# Substitutions in a minibinder against acylphosphatase

The target was acylphosphatase from Candidatus Peregrinibacteria.

Target sequence: MPARSIHITGKVQNVCFRAAAQEKAKECGLCGWVRNTKQGGVEIYAEGDENALDALEQWCHSGPSAAKVERVTTKEAEQEGLSDFTIAY

Starting minibinder: QRLFMVAILTKDGKVEPYKDVSQKEMEKILKENKKNKYALIYEDEDGIADIDALGFSEKQQEIISNLFNSYVKKGKKITAEALASFLIEAAKNQ

The two are predicted to dock like this:
């Protein structure tokens, strides 16, 4: 099962990015997690269908309306076998 | 141990606040309110306040985020009453 690690930079914290990402990921049928990083960004791990991963990654370039996304960087990741998509606090 | 402030906007337009709840308590509240809109505030390990709003439209989330960030910039404490007012204001914009 494909998996990706997605790192997002810009004005992406305190704009409900994680809540929006969780909703989008669940809508796409993906499992994984999303968190804020200490560097001021957002990190997403997602696993599932390749087309669903593409849709989530494409959405990350815009994010929620309050966000100003500057860069999205994606890497292949090792699957973790998760059953839900959660926000890590 | 991290504590959360949670506010639930019910379908009848009322806001139910929960102050100083653990992560387990917060997760139980959210599970019991899956059909409602909600927001939560917490402080990270560095003491920086952060907010999530779920079930709201993108415009509503923007309103909540702007109000939250305005309070933080002014050094105002975000009380349960303030969080409730953010949700009520956002609910005026569908």

All structures and changes in binding described here were computed, and none was checked by experiment.

## Step 1: A53E and E58R

A53E changed the binder's fourth strand and E58R its second helix. The starting design could not be placed reliably on the target, so neither original residue had known contacts. The pair was predicted to diminish binding. Placement remained uncertain, leaving no structural explanation, and the start stayed the current lead.

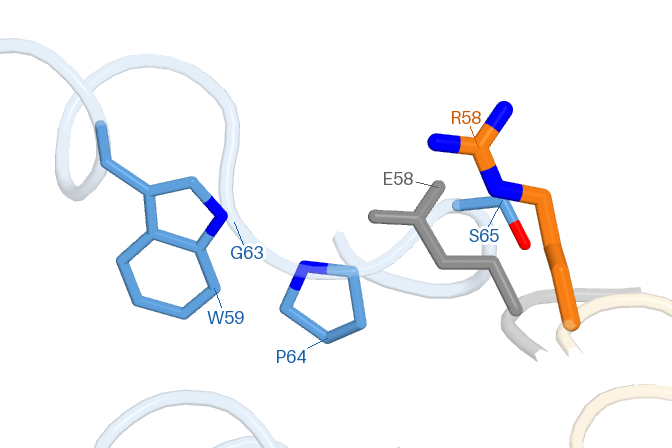
E58R with target Trp59, Gly63, Pro64 and Ser65; old side chains are gray, new ones orange and target residues blue. Each close-up shows one of several predicted models, with close polar atoms joined by dashes; the text goes by what most predictions agree on, which may be fewer bonds.

## Step 2: Q61L and F68L

Q61L and F68L replaced second-helix residues whose partners were likewise unknown. The modelled interface deteriorated. Again there was no trustworthy pose to interpret, and both were dropped.

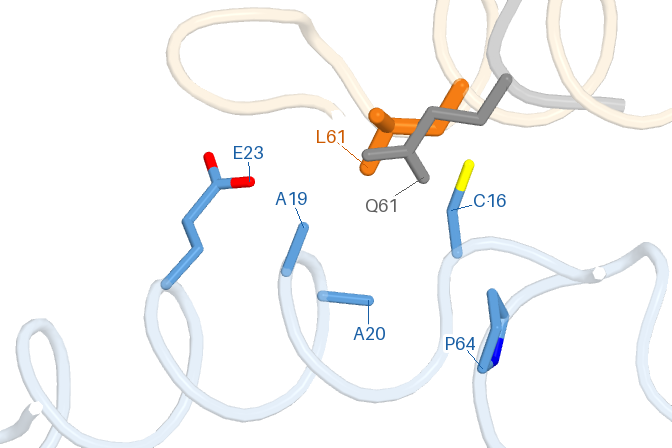
Q61L with target Cys16, Ala19, Ala20, Glu23 and Pro64.

## Step 3: A49S and D50H

A49S and D50H altered neighbours on the fourth strand, neither with established contacts. Together they were predicted to boost binding greatly, and this design became the current lead.

A defined pose emerged. Binder Ser49 made a backbone hydrogen bond to target Asn14, while His50 hydrogen-bonded to and rested against target Asn36. Exchanging a carboxylate for a ring able to donate a hydrogen bond may have suited that amide, but the substitutions were not tested separately.

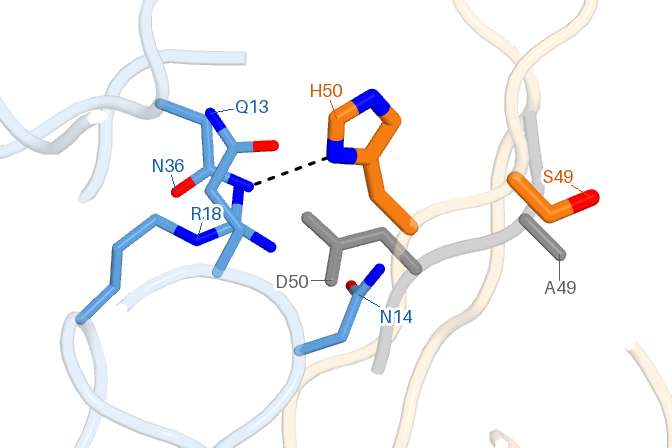
D50H and A49S with target Gln13, Asn14, Arg18 and Asn36.

## Step 4: L40F and I51R

L40F enlarged a third-strand leucine lying against target Tyr89. I51R replaced a fourth-strand isoleucine that packed against target Asn14 and made backbone hydrogen bonds to Asn14 and Arg18. Predicted binding was essentially unchanged, and neither was kept.

Binder Phe40 still met Tyr89, and Arg51 held Asn14 but lost the Arg18 bond. Binder Gln23 and Asp52 gained packing on target Tyr89 and Cys16, respectively, while Glu58 left target Pro64 and Ser65. Gains and losses may have cancelled.

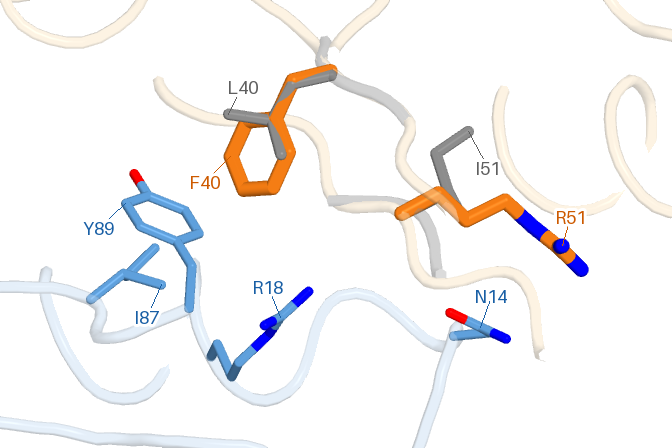
I51R and L40F with target Asn14, Arg18, Ile87 and Tyr89.

## Step 5: I51S and E58L

I51S shortened the isoleucine resting on target Asn14. E58L removed a glutamate that lay against target Pro64 and Ser65 and hydrogen-bonded to the Ser65 backbone. The modelled interface deteriorated sharply, and the lead stood.

Binder Ser51 kept the backbone bonds but lost the packing, and Leu58 only grazed target Glu23. Either the missing bulk at 51 or the missing polar group at 58 could have been responsible.

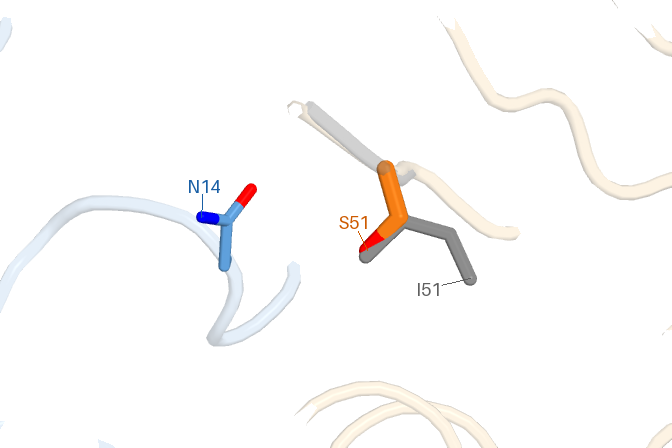
I51S with target Asn14.

## Step 6: Y42F and L54Q

Y42F removed the hydroxyl from a third-strand tyrosine that hydrogen-bonded to target Arg18 and packed against Tyr89. L54Q made polar a fourth-strand leucine touching target Ala19 and Ile87. A large drop in binding was predicted, and both were discarded.

The binder no longer had a reliable placement. Losing a hydrogen bond and a hydrophobic contact together was a plausible cause.

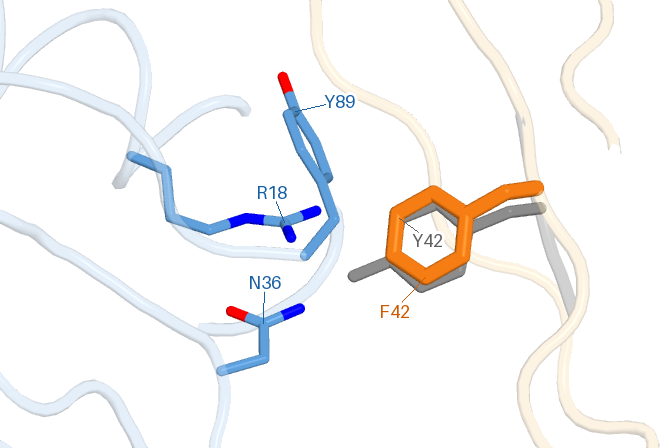
Y42F with target Arg18, Asn36 and Tyr89.

## Step 7: Y42L and E45F

Y42L removed both ring and hydroxyl from the partner of target Arg18 and Tyr89. E45F replaced a loop glutamate that only brushed target Lys38. These substitutions were predicted to diminish binding severely and were not retained.

The pose became uncertain. Tyrosine's more substantial contacts made it the likelier loss, although removing an acid near a lysine could also have mattered.

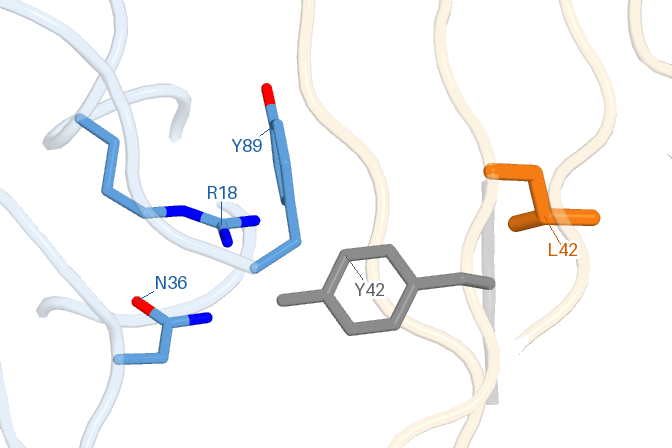
Y42L, overlaid on the current lead's pose, with target Arg18, Asn36 and Tyr89.

## Step 8: Y42F and S49E

Y42F again removed the hydroxyl facing target Arg18, now with S49E at the serine whose backbone bonded to target Asn14. The modelled interface deteriorated greatly, leaving the lead in place.

No dependable pose remained. The recurring result pointed toward the binder's Tyr42 hydroxyl, though a longer, charged residue at 49 might have been disruptive too.

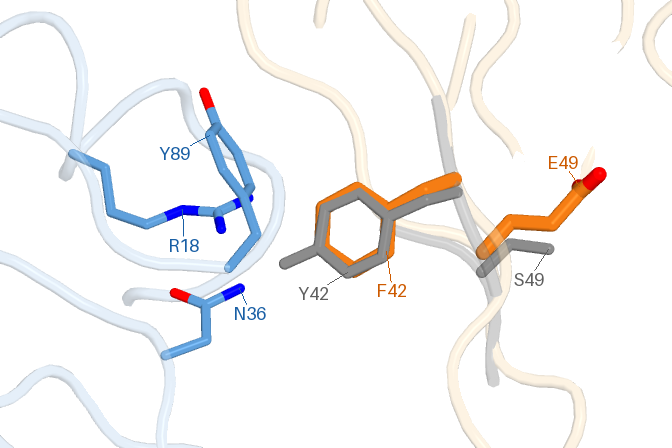
Y42F and S49E with target Arg18, Asn36 and Tyr89.

## Step 9: I51F and L54F

I51F and L54F put rings on the fourth strand, where isoleucine had packed against target Asn14 and leucine against target Ala19 and Ile87. The modelled interface improved, making this the current lead.

Binder Phe51 preserved the backbone bonds and Asn14 packing while also reaching target Cys16. Phe54 kept leucine's partners, and binder Gln23 settled against target Tyr89. The larger nonpolar side chains probably covered the surface more fully, though their separate contributions were unknown.

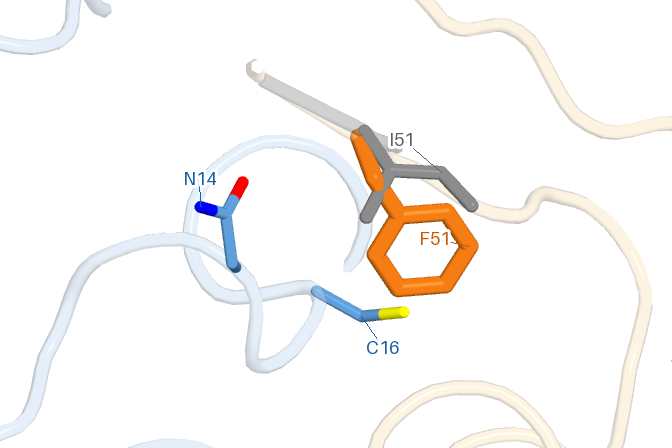
I51F with target Asn14 and Cys16.

## Step 10: F51Y and N69T

F51Y added a hydroxyl to the ring on target Asn14 and Cys16. N69T replaced a second-helix asparagine that hydrogen-bonded to the Asn14 backbone. Binding was predicted to diminish, so neither was carried forward.

Binder Tyr51 kept the packing but lost the backbone bond to target Arg18, and Thr69 made no lasting contact. Tyr51 and binder Ser65 both gained hydrogen bonds to the Asn14 backbone, which apparently did not compensate. Threonine may have been too short to stand in for asparagine.

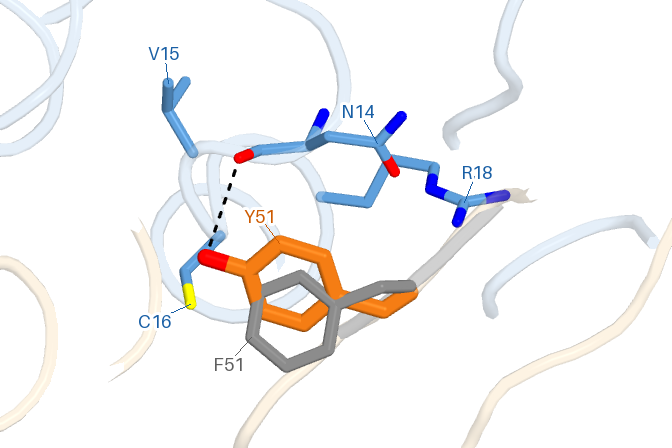
F51Y with target Asn14, Val15, Cys16 and Arg18.

## Step 11: F4P and E58I

F4P replaced a first-strand ring touching target Tyr89, and E58I replaced the glutamate contacting target Pro64 and Ser65. The pair was predicted to diminish binding greatly and was rejected.

The model could no longer place the binder with confidence. Proline lacks a backbone NH and may have disturbed the sheet, while isoleucine could not supply glutamate's hydrogen bond.

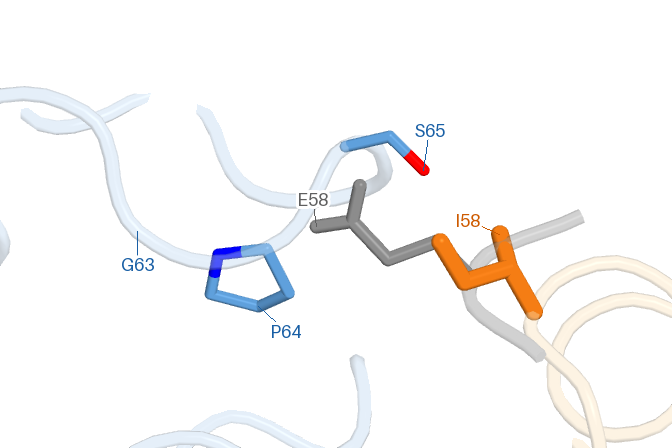
E58I with target Gly63, Pro64 and Ser65.

## Step 12: H50Q and S65I

H50Q exchanged the histidine bonded to and resting on target Asn36. S65I replaced a second-helix serine that skimmed target Asn14, Val15, Cys16 and Ala66. The modelled interface held about level, and the lead was unchanged.

Binder Gln50 hydrogen-bonded to both Asn14 and Asn36, and Ile65 packed against Val15 and Cys16. However, the histidine's packing disappeared, as did the bonds from binder Glu58 and Asn69 to the target backbone, perhaps offsetting the gains.

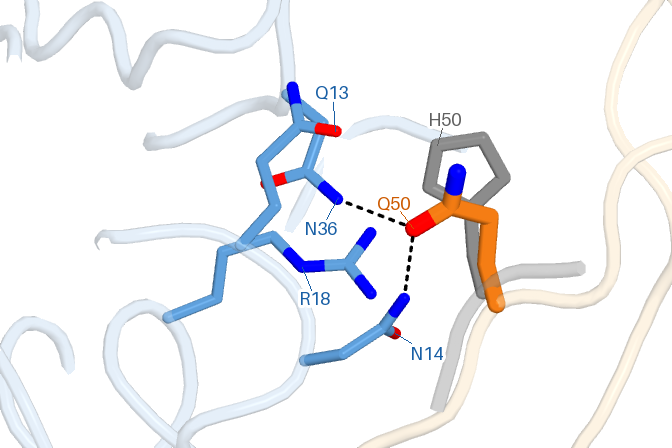
H50Q with target Gln13, Asn14, Arg18 and Asn36.

## Step 13: L40F and E58D

L40F revisited the leucine against target Tyr89, while E58D shortened the acid on target Pro64 and Ser65. This combination was predicted to boost binding and became the current lead.

Binder Phe40 stayed on Tyr89. Asp58 gave up Pro64 but hydrogen-bonded to both the backbone and side chain of target Ser65, while binder Phe51 lost its backbone bond to Arg18. The shorter acid may have fitted the serine better. L40F had brought no net gain in step 4, but its different partner there left the credit unresolved.

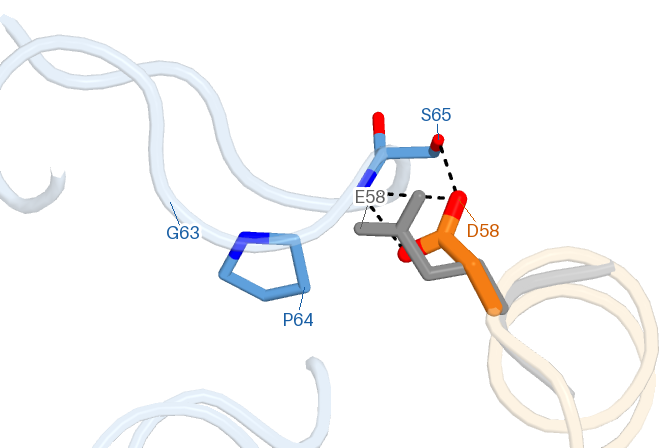
E58D with target Gly63, Pro64 and Ser65.

## Step 14: E27D and F54Q

E27D shortened a first-helix glutamate barely reaching target Tyr89, and F54Q replaced the ring on target Ala19 and Ile87. The modelled interface deteriorated, and both were set aside.

Binder Asp27 remained peripheral, while Gln54 only brushed target Ala19 and Gln22. Binder Asp52 gained a bond to the target Arg18 backbone, but the lost hydrophobic packing probably outweighed it, consistent with step 6.

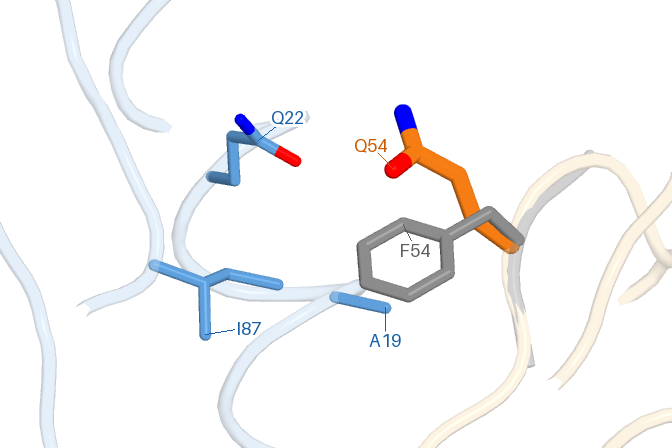
F54Q with target Ala19, Gln22 and Ile87.

## Step 15: Q23M and M26K

Q23M and M26K changed first-helix residues that both lay against target Tyr89. Predicted binding stayed about the same, so the lead was retained.

Binder Met23 maintained the packing, Lys26 traded packing for a hydrogen bond to Tyr89, and Phe51 recovered its backbone bond to target Arg18. This side of the tyrosine seemed to accept either kind of contact.

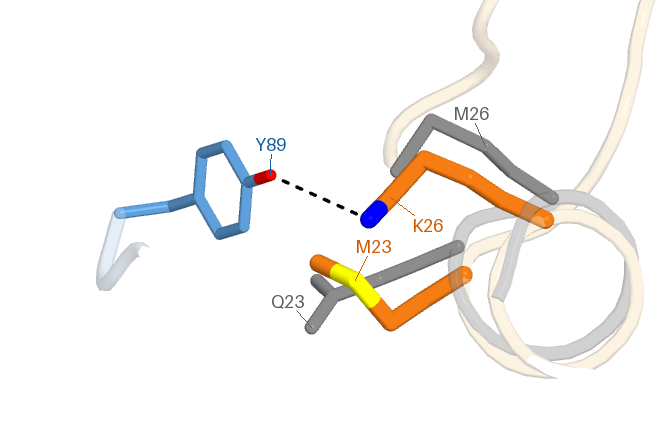
Q23M and M26K with target Tyr89.

## Step 16: F40W and Y42W

F40W and Y42W enlarged third-strand rings touching target Tyr89; the binder's tyrosine also packed against and hydrogen-bonded to target Arg18. The modelled interface deteriorated markedly, and neither was adopted.

Binder Trp40 added packing on target Ile87 and a bond to Tyr89. Trp42 kept its packing but lost the Arg18 bond. Although other contacts formed, binder Ser49, Asp52 and Phe54 lost links to target Asn14, Ala19 and Ile87, respectively. The bulky indoles may have shifted the fourth strand.

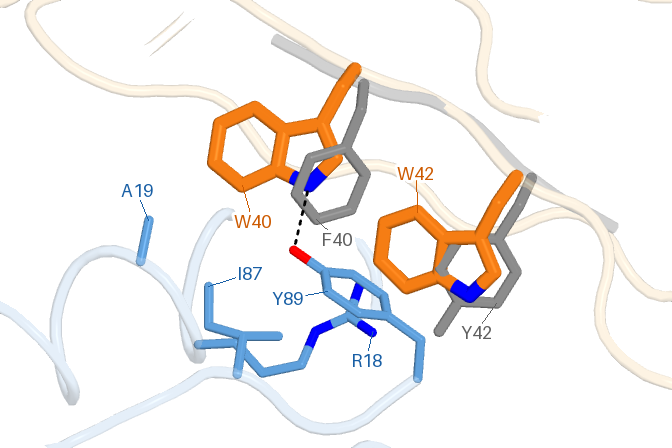
F40W and Y42W with target Arg18, Ala19, Ile87 and Tyr89.

## Step 17: Y42F and F51N

Y42F removed the hydroxyl bonded to target Arg18, and F51N replaced the ring on target Asn14 and Cys16. They were predicted to diminish binding substantially and were dropped.

Binder Phe42 retained only target Tyr89. Asn51 made hydrogen bonds to Asn14 and Arg18 but lost the packing, and binder His50 stopped resting on target Asn36. As with serine earlier, a small polar residue at 51 seemed a poor replacement for bulk, although Y42F confounded the comparison.

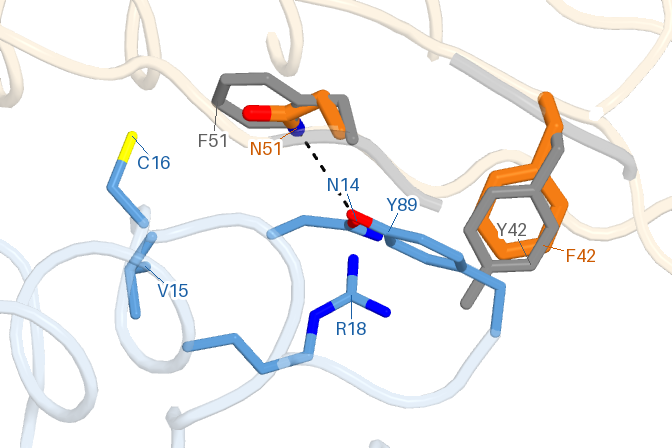
F51N and Y42F with target Asn14, Val15, Cys16, Arg18 and Tyr89.

## The resulting design

The best design came from step 13 and carried L40F, A49S, D50H, I51F, L54F and E58D. It had a confident modelled interface and was predicted to bind far better than the start.

Final sequence: QRLFMVAILTKDGKVEPYKDVSQKEMEKILKENKKNKYAFIYEDEDGISHFDAFGFSDKQQEIISNLFNSYVKKGKKITAEALASFLIEAAKNQ

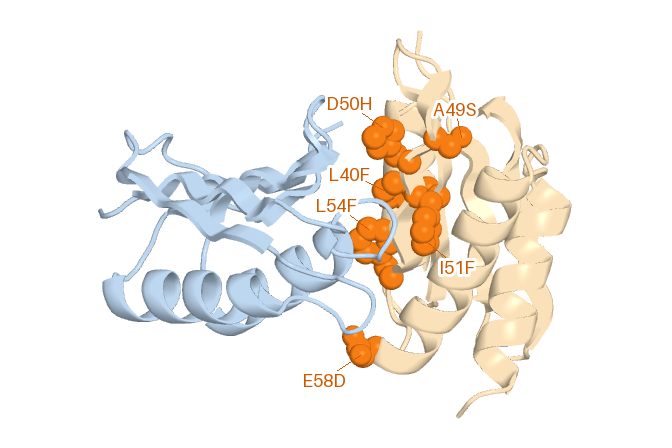
The final complex, with the target pale blue, the binder pale orange and side chains differing from the start as orange spheres.

## What the target wants

The predictions favored a fourth strand running along target Asn14, Cys16, Arg18 and Ala19. Binder Ser49 and Phe51 made backbone bonds to Asn14, and Asp52 formed a salt bridge with Arg18. Position 50 suited a hydrogen-bonding partner for target Asn36, either histidine or possibly glutamine. Positions 51 and 54 favored large nonpolar side chains, with phenylalanine the best seen.

Tyrosine was favored at binder position 42, where it bonded to target Arg18 and joined binder Phe4, Gln23, Met26 and Phe40 around target Tyr89. Every variant replacing it fared far worse, although each carried another substitution. A short acid at 58 suited target Ser65. Binder Glu45 paired with target Lys38, while Gln61, Glu62, Phe68 and Asn69 supplied further contacts from the second helix.

The predictions argued against small polar residues at 51, glutamine at 54, aliphatic residues at 58, paired tryptophans at 40 and 42, and probably proline at 4. Extra hydrogen bonds did not reliably help when established packing was lost.